# Changes to a minibinder against a bacterial DUF3574 domain-containing protein

The target is a bacterial DUF3574 domain-containing protein.

Target sequence: MAYDHRWRTIWLIALAWGLASTAQVGAVTVPAAPASSDAAHPQATRNWVESRLYFGLGRLESSGLAARERQWQEFLDHVVTPRFPAGLSVQDVYGQWQGPEQPRPIRLRSKVLIIDYPDTPANRGRIEQIRLLWKAKTGDRSVLRVTVPADVSF

Starting binder sequence: MAGLDAEDPEDLDEWLEEEKEFKKFDKTLMFIGKHYDPNDPEDLKKILKKIREMYKKKNPSEELLKIFEKVVRELEEKYGR

The two are predicted to dock like this:
């Protein structure tokens, strides 16, 4: 029980904590309404958010990892990209921990999906559909989502 | 049973058919997401009606049926009043 899908979820959260130390985003106050001369930063990019979704693929040493990587690629191509065709990023990450009774560390493969988008109900809904469909298709119990305000510029 | 790799043609055909069914459902879900807001109670009713219509007309495989049921359940739990 203690080493089922809950451990994968907890591991992902701990990994995100480790990564957060490298991507600190302070509370940045963005000036309100753009001046008429600020054409380089169009209004459409204010009120954007960045969502990070964490998908566990299982143990790094597992013989089934290649199949899970293919399943992930199919999901990315057929579920995620149609919802956010303008662009997305994926990080391959792994986490490692060793419990007091374990003779060796446990290593897990995860994917972190990173999408920057206008904070609208439709886009939030697309994010929730991605989380829902992964859980429904794979049986995973959860997909961790972290969403923060983002100052996006093109 | 050693997995659904490409060693058994019948397993591959079954997997491909299940993926085609899932893709059709997913296209409908994308259309729903573009036009309806599940936080609006009237839209939620339309969303659930459309999903249930697909369920009845499609005669889905067992895997797609589980996906339908989970999607409906989670929508009602998250957005239902």
């Amino acid at each position: 029980m203690a080493y089922d899908h809950r451990w994968r979820t907890i591991w992902l959260i701990a990994l995100a904590w480790g990564l957060a130390s490298t991507a600190q985003v302070g509370a940045v106050t963005v000036p309100a309404a753009p001046a008429s001369s600020d054409a380089a930063h169009p209004q459409a990019t204010r009120n954007w958010v960045e969502s990070r979704l964490y998908f566990g693929l299982g143990r790094l040493e597992s013989s089934g990892l290649a199949a899970r990587e293919r399943q992930w690629q199919e999901f990315l191509d057929h579920v995620v990209t149609p919802r956010f065709p303008a662009g997305l990023s994926v990080q391959d990450v792994y986490g490692q921990w060793q419990g007091p009774e374990q003779p060796r560390p446990i290593r897990l493969r995860s994917k972190v999906l990173i999408i920057d988008y206008p904070d609208t109900p439709a886009n939030r809904g697309r994010i929730e559909q991605i989380r829902l469909l992964w859980k429904a298709k794979t049986g995973d119990r959860s997909v961790l989502r972290v969403t923060v305000p983002a100052d996006v510029s093109f | 049973m050693a997995g659904l790799d490409a060693e058994d043609p019948e397993d591959l055909d079954e997997w491909l058919e299940e993926e085609k069914e899932f893709k059709k459902f997913d296209k409908t879900l994308m259309f729903i997401g573009k036009h309806y807001d599940p936080n609006d109670p009237e839209d939620l009713k339309k969303i659930l009606k459309k999903i249930r219509e697909m369920y009845k007309k499609k005669n889905p495989s067992e895997e797609l049926l589980k996906i339908f049921e989970k999607v409906v359940r989670e929508l009602e739990e998250k957005y239902g009043r």

All structures and binding outcomes here are computed predictions, with no experimental measurements behind them.

## I67M and E74K

According to the prediction, the I67M/E74K candidate binds worse than the starting design, which remains the running best. Binder I67 originally rests against target A136 and K137, while E74 touches target L132 and forms a salt bridge with K135. The candidate has no reliable pose. A lysine facing target K135 may be repelled, but neither change is tested alone.

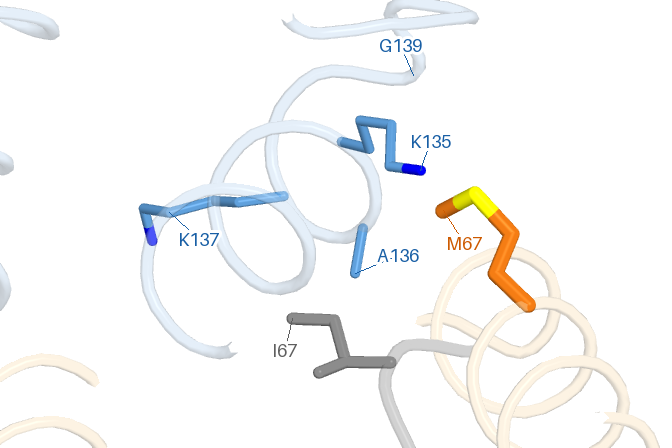
I67M overlaid on the earlier pose near target A136 and K137, with the old side chain gray, the new one orange and target residues blue. Only one of the repeated predictions is pictured each time, with dashes for its possible hydrogen bonds; a bond that most other predictions lack is treated as absent in the text.

## E19Y

The E19Y candidate's predicted affinity sinks below that of the running best. Binder E19 forms a salt bridge with target K137, which a neutral tyrosine cannot reproduce. That loss is a plausible cause, although the new binding geometry is uncertain.

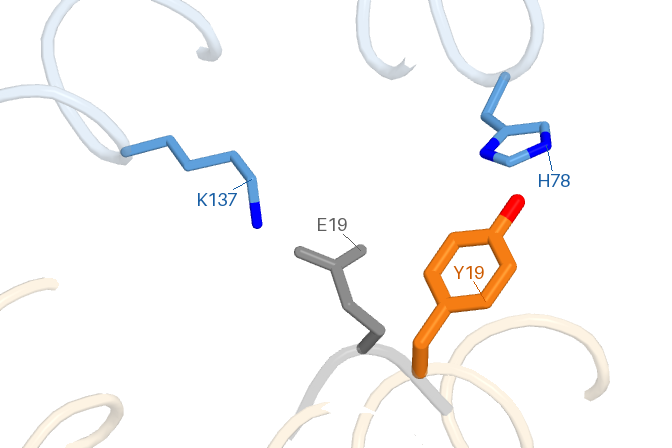
E19Y overlaid on the earlier pose, beside target H78 and K137.

## I67V and K78S

The binder is modified through I67V and K78S, and its computed affinity falls. No dependable pose emerges. Valine offers less surface to target A136 and K137, and serine gives up the salt bridge to target E128. Either loss may outweigh removing a positive charge near target R131.

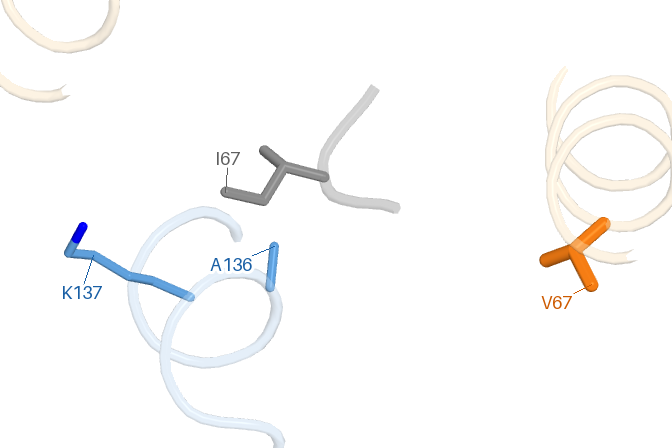
I67V overlaid on the earlier pose, beside target A136 and K137.

## D37A and K70M

The D37A/K70M candidate's affinity is estimated to be lower than that of the running best. Binder D37 only grazes target P121, while K70 lies against target A136. The candidate cannot be placed with confidence, and these contacts do not explain the decline.

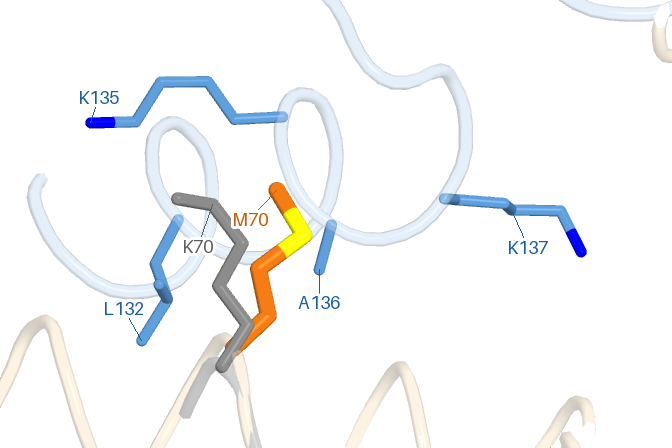
K70M overlaid on the earlier pose, near target L132, K135, A136 and K137.

## K23T and G33H

For K23T with G33H, predicted binding is down. Binder K23 leans on target H78, and G33 just reaches target A122 and Q129. Histidine may crowd the space glycine leaves, or threonine may weaken the first helix, but no trustworthy pose is available to check either idea.

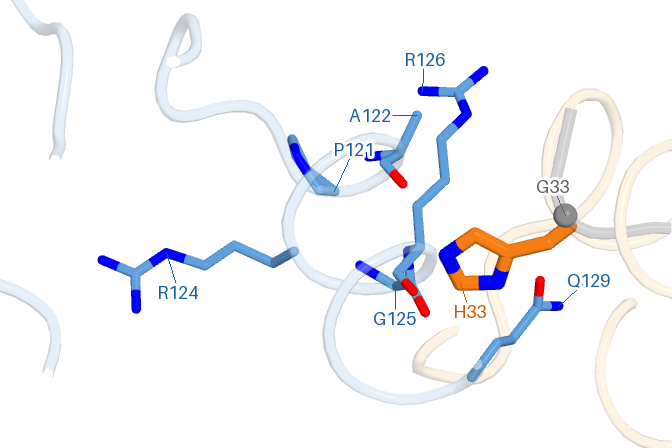
G33H overlaid on the earlier pose, near target A122, G125 and Q129.

## M30L and D37V

With M30L and D37V, modelled affinity decreases relative to the running best. Binder M30 fits against target P82 and R83, whereas D37 makes only marginal contact. Branched leucine may follow this surface less well than flexible methionine, though the pose is unresolved and valine could also contribute.

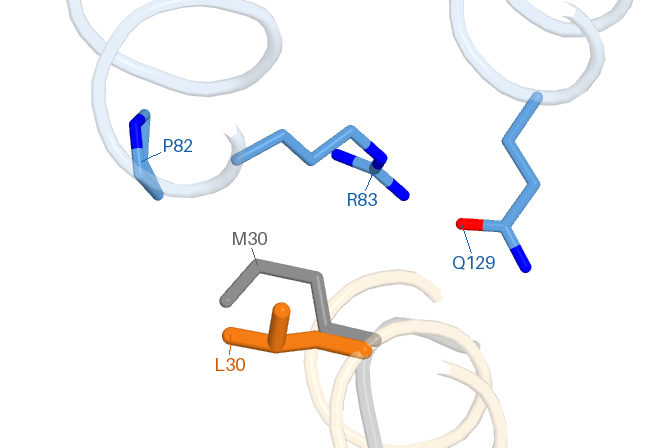
M30L overlaid on the earlier pose, near target P82, R83 and Q129.

## D26E

The prediction has the D26E candidate binding worse than the running best. Binder D26 forms a salt bridge with target R83. Glutamate keeps the charge yet yields no reliable pose, suggesting that its extra length fits poorly here.

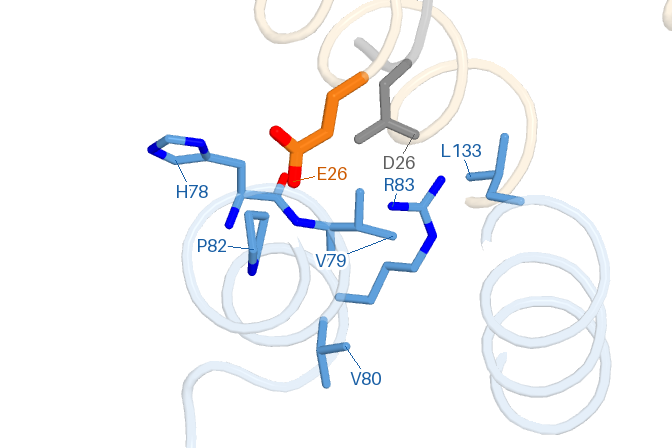
D26E overlaid on the earlier pose, near target V79, R83 and L133.

## P38F

The P38F candidate's predicted affinity rises far above that of the running best. In a binder loop, P38 has no lasting target contact, whereas F38 lies against target Q129. Binder F25 also gains contact with target L133, while L29 loses its backbone hydrogen bond to target Q129. The added packing probably buries enough surface to outweigh that loss. P38F is carried forward.

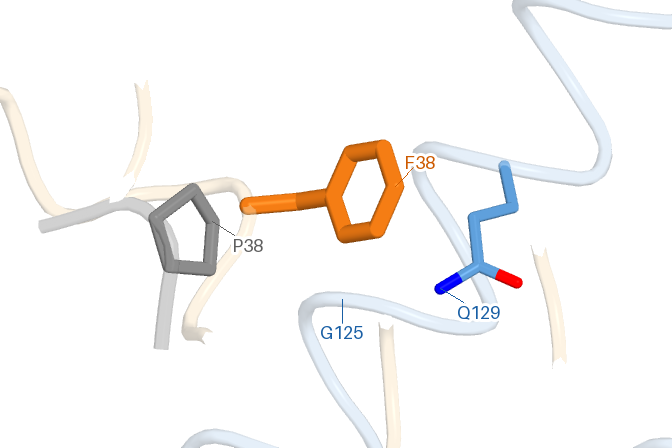
P38F beside target G125 and Q129.

## E19Q and D26Y

E19Q and D26Y modify the new running best, and computed affinity falls steeply. The changes remove the acids that pair with target K137 and R83, and the binder's placement becomes uncertain. The lost charge at position 19 and the added bulk at 26 are both plausible causes.

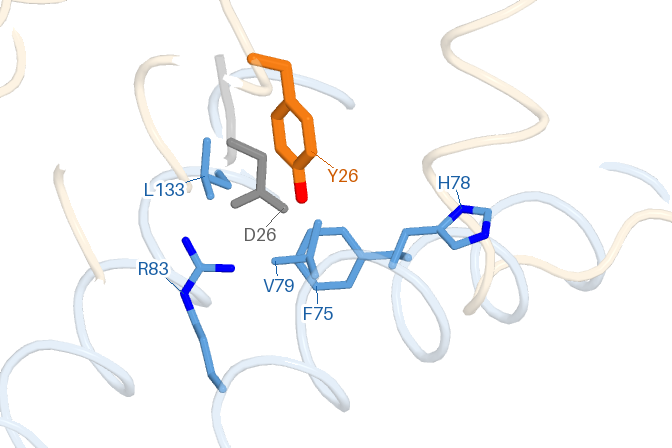
D26Y overlaid on the earlier pose, near target H78, V79 and R83.

## F22E and F38Y

The F22E/F38Y candidate's affinity is estimated to be far lower than that of the running best. Binder F22 nestles among target V79, L133 and K137, and F38 meets target Q129. No convincing pose remains. Burying a charge in the largely nonpolar site of F22 is probably costly, though the effect of F38Y cannot be separated.

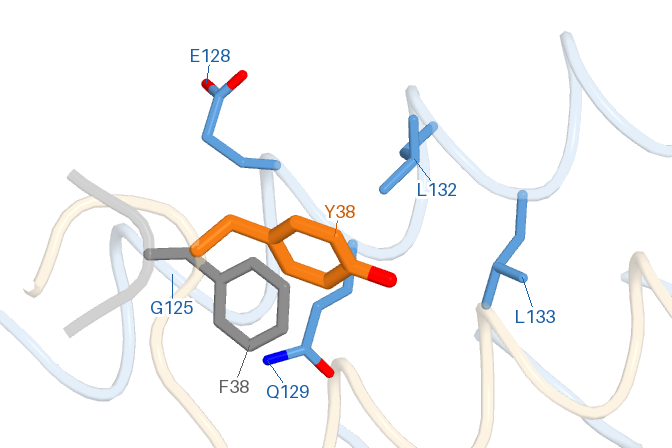
F38Y overlaid on the earlier pose, near target G125, E128 and Q129.

## F22Y

For F22Y, predicted binding is sharply down. Tyrosine keeps the contacts with target V79, L133 and K137, reaches F75 and hydrogen-bonds to the L133 backbone. Binder D26 gains contact with target L133, while K70 loses contact with target K135. These contacts do not explain so large a decline; burying the hydroxyl may cost more than its bond returns.

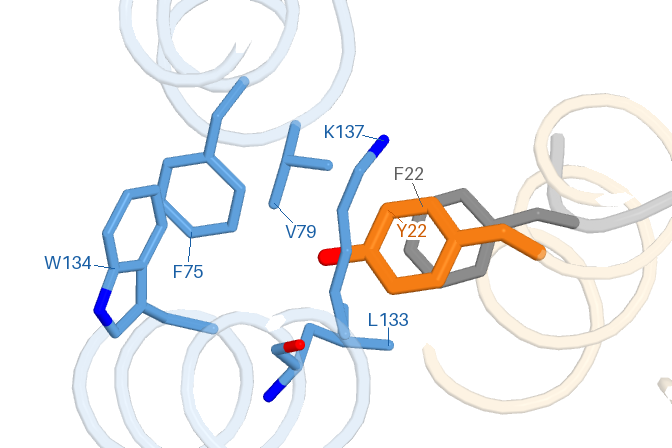
F22Y among target F75, V79, L133 and K137.

## D37R and L75I

With D37R and L75I, modelled affinity decreases greatly relative to the running best. Binder D37 brushes target P121, and L75 sits against target L132. The new arrangement is uncertain. Isoleucine's different branching may spoil the fit between the leucines, but arginine may also be responsible.

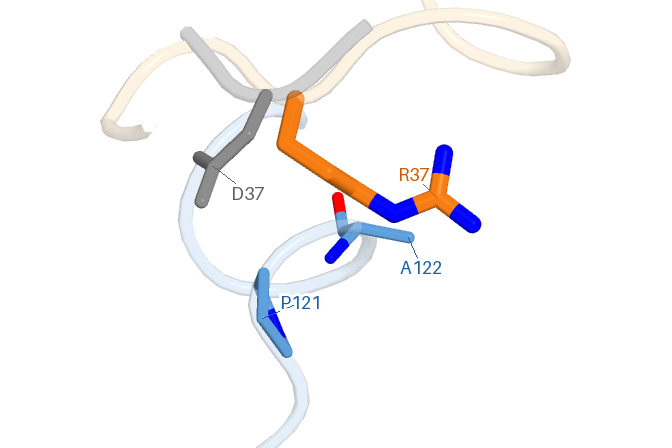
D37R near target P121 and A122.

## M1S

According to the prediction, the M1S candidate binds about as well as the running best. Neither residue at the binder's N-terminus keeps a steady target contact, which probably explains the indifference. The change is not retained.

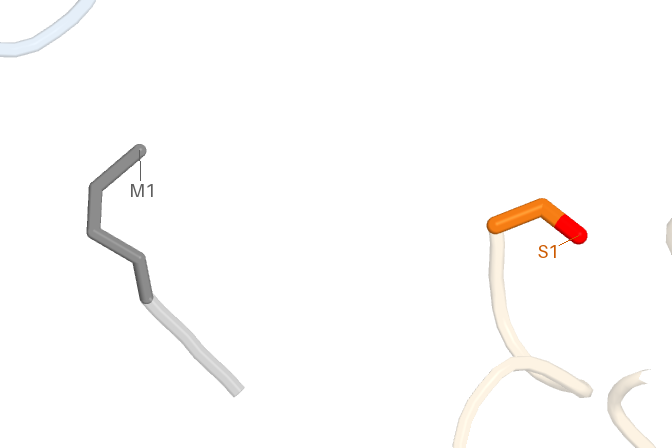
M1S with the old binder overlaid on the new pose and no target residue close enough to draw.

## E74Y

The E74Y candidate's expected affinity sinks below that of the running best. Tyrosine still touches target K135 but loses the salt bridge and the contact with target L132. Binder D26 gains contact with target L133, and K70 trades contact with target K135 for a hydrogen bond to the A136 backbone. These gains apparently cannot replace what glutamate provides.

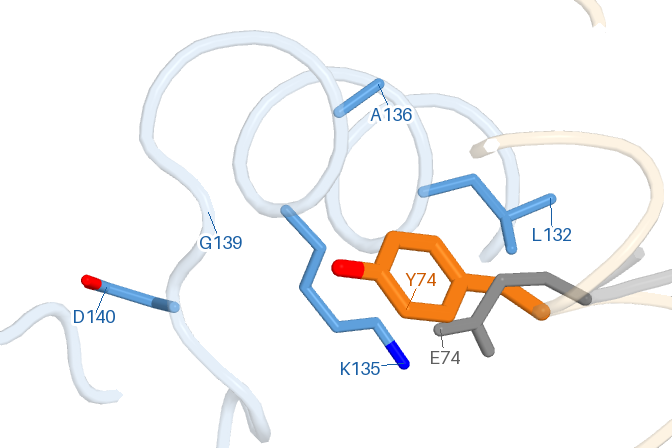
E74Y near target L132, K135 and A136.

## D26S and M54Y

The binder is modified through D26S and M54Y, and its computed affinity rises greatly. Binder S26 replaces the salt bridge to target R83 with hydrogen bonds, one involving backbone. Binder L29 regains its backbone hydrogen bond to target Q129, while K70 loses contact with target K135.

The small serine may let the first helix seat better. Position 54, in the binder's second helix, has no steady target contact before or after but could affect the fold, so neither change earns sole credit. Both are carried forward with P38F.

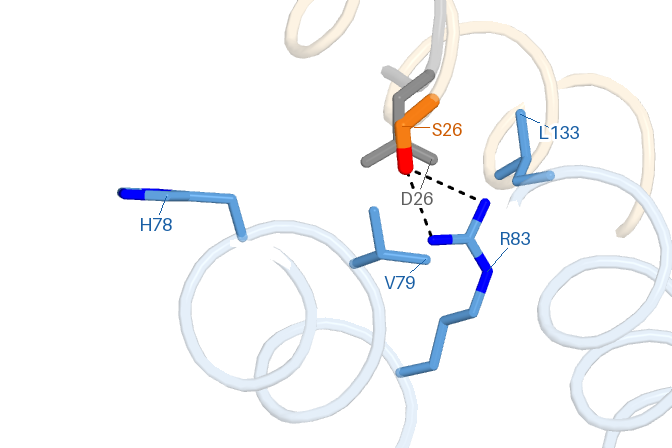
D26S near target H78, V79, R83 and L133.

## L75A

The L75A candidate's affinity is estimated to be far lower than that of the new running best. Alanine removes most of the side chain that meets target L132, and no reliable pose results. This single change suggests that leucine's nonpolar bulk supports the interface.

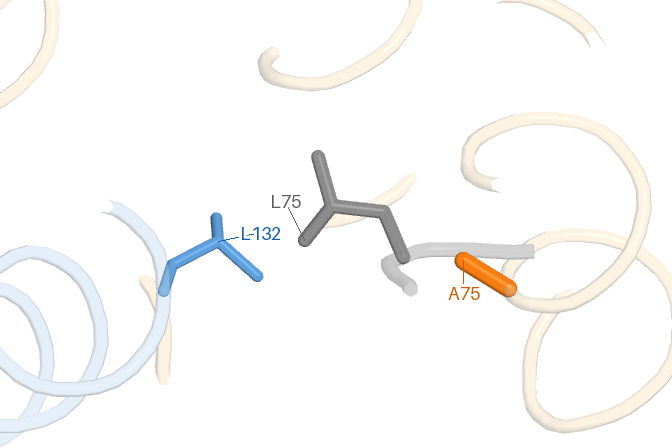
L75A overlaid on the earlier pose, beside target L132.

## M1T and K23Q

For M1T with K23Q, predicted binding is essentially flat. Binder T1 skims target Q71, whereas M1 has no steady contact. Binder Q23 rests on target H78 as lysine does, suggesting that this contact needs no positive charge. Neither change is retained.

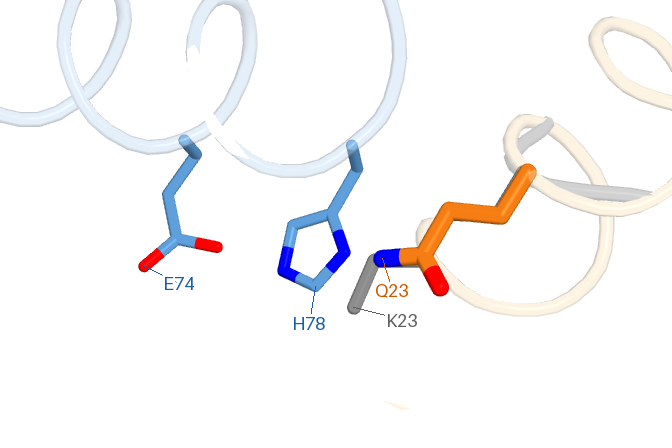
K23Q beside the target's E74 and H78.

## The design with D26S, P38F and M54Y

The overall best design carries D26S, P38F and M54Y. It is predicted to bind far better than the starting design, with a confidently modelled interface.

Final binder sequence: MAGLDAEDPEDLDEWLEEEKEFKKFSKTLMFIGKHYDFNDPEDLKKILKKIREYYKKKNPSEELLKIFEKVVRELEEKYGR

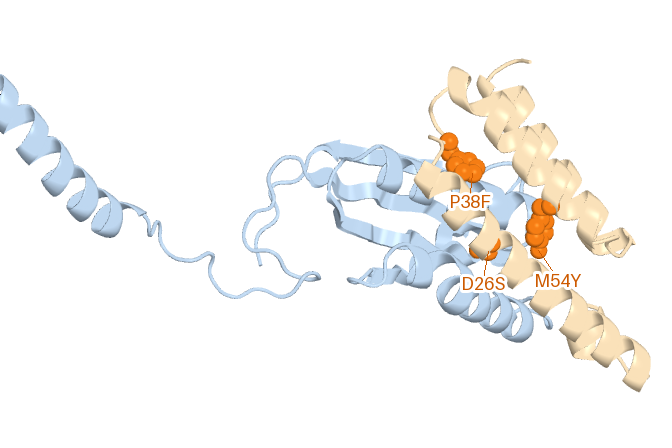
The final complex, with the target pale blue, the binder pale orange and the side chains changed by D26S, P38F and M54Y as orange spheres.

## What the predictions favor against this target

The predictions favor nonpolar packing against the target's helices. Binder F22 meets target V79, L133 and K137, binder L75 meets L132, and the loop residue F38 covers Q129. Single changes support phenylalanine at 22 and 38 and leucine at 75. Binder M30, on target P82 and R83, and I67, on target A136 and K137, also appear worth keeping, though that evidence comes only from paired changes.

Around this packing, the predictions favor acids at binder positions 19 and 74, opposite target K137 and K135. Position 26 appears to need a short polar side chain facing target R83, with serine doing best in the company of Y54. Binder positions 1 and 23 allow some variation.

The changes to avoid, by these predictions, are added polarity at binder position 22, longer side chains at 26, truncation at 75 and loss of the acid at 19 or 74.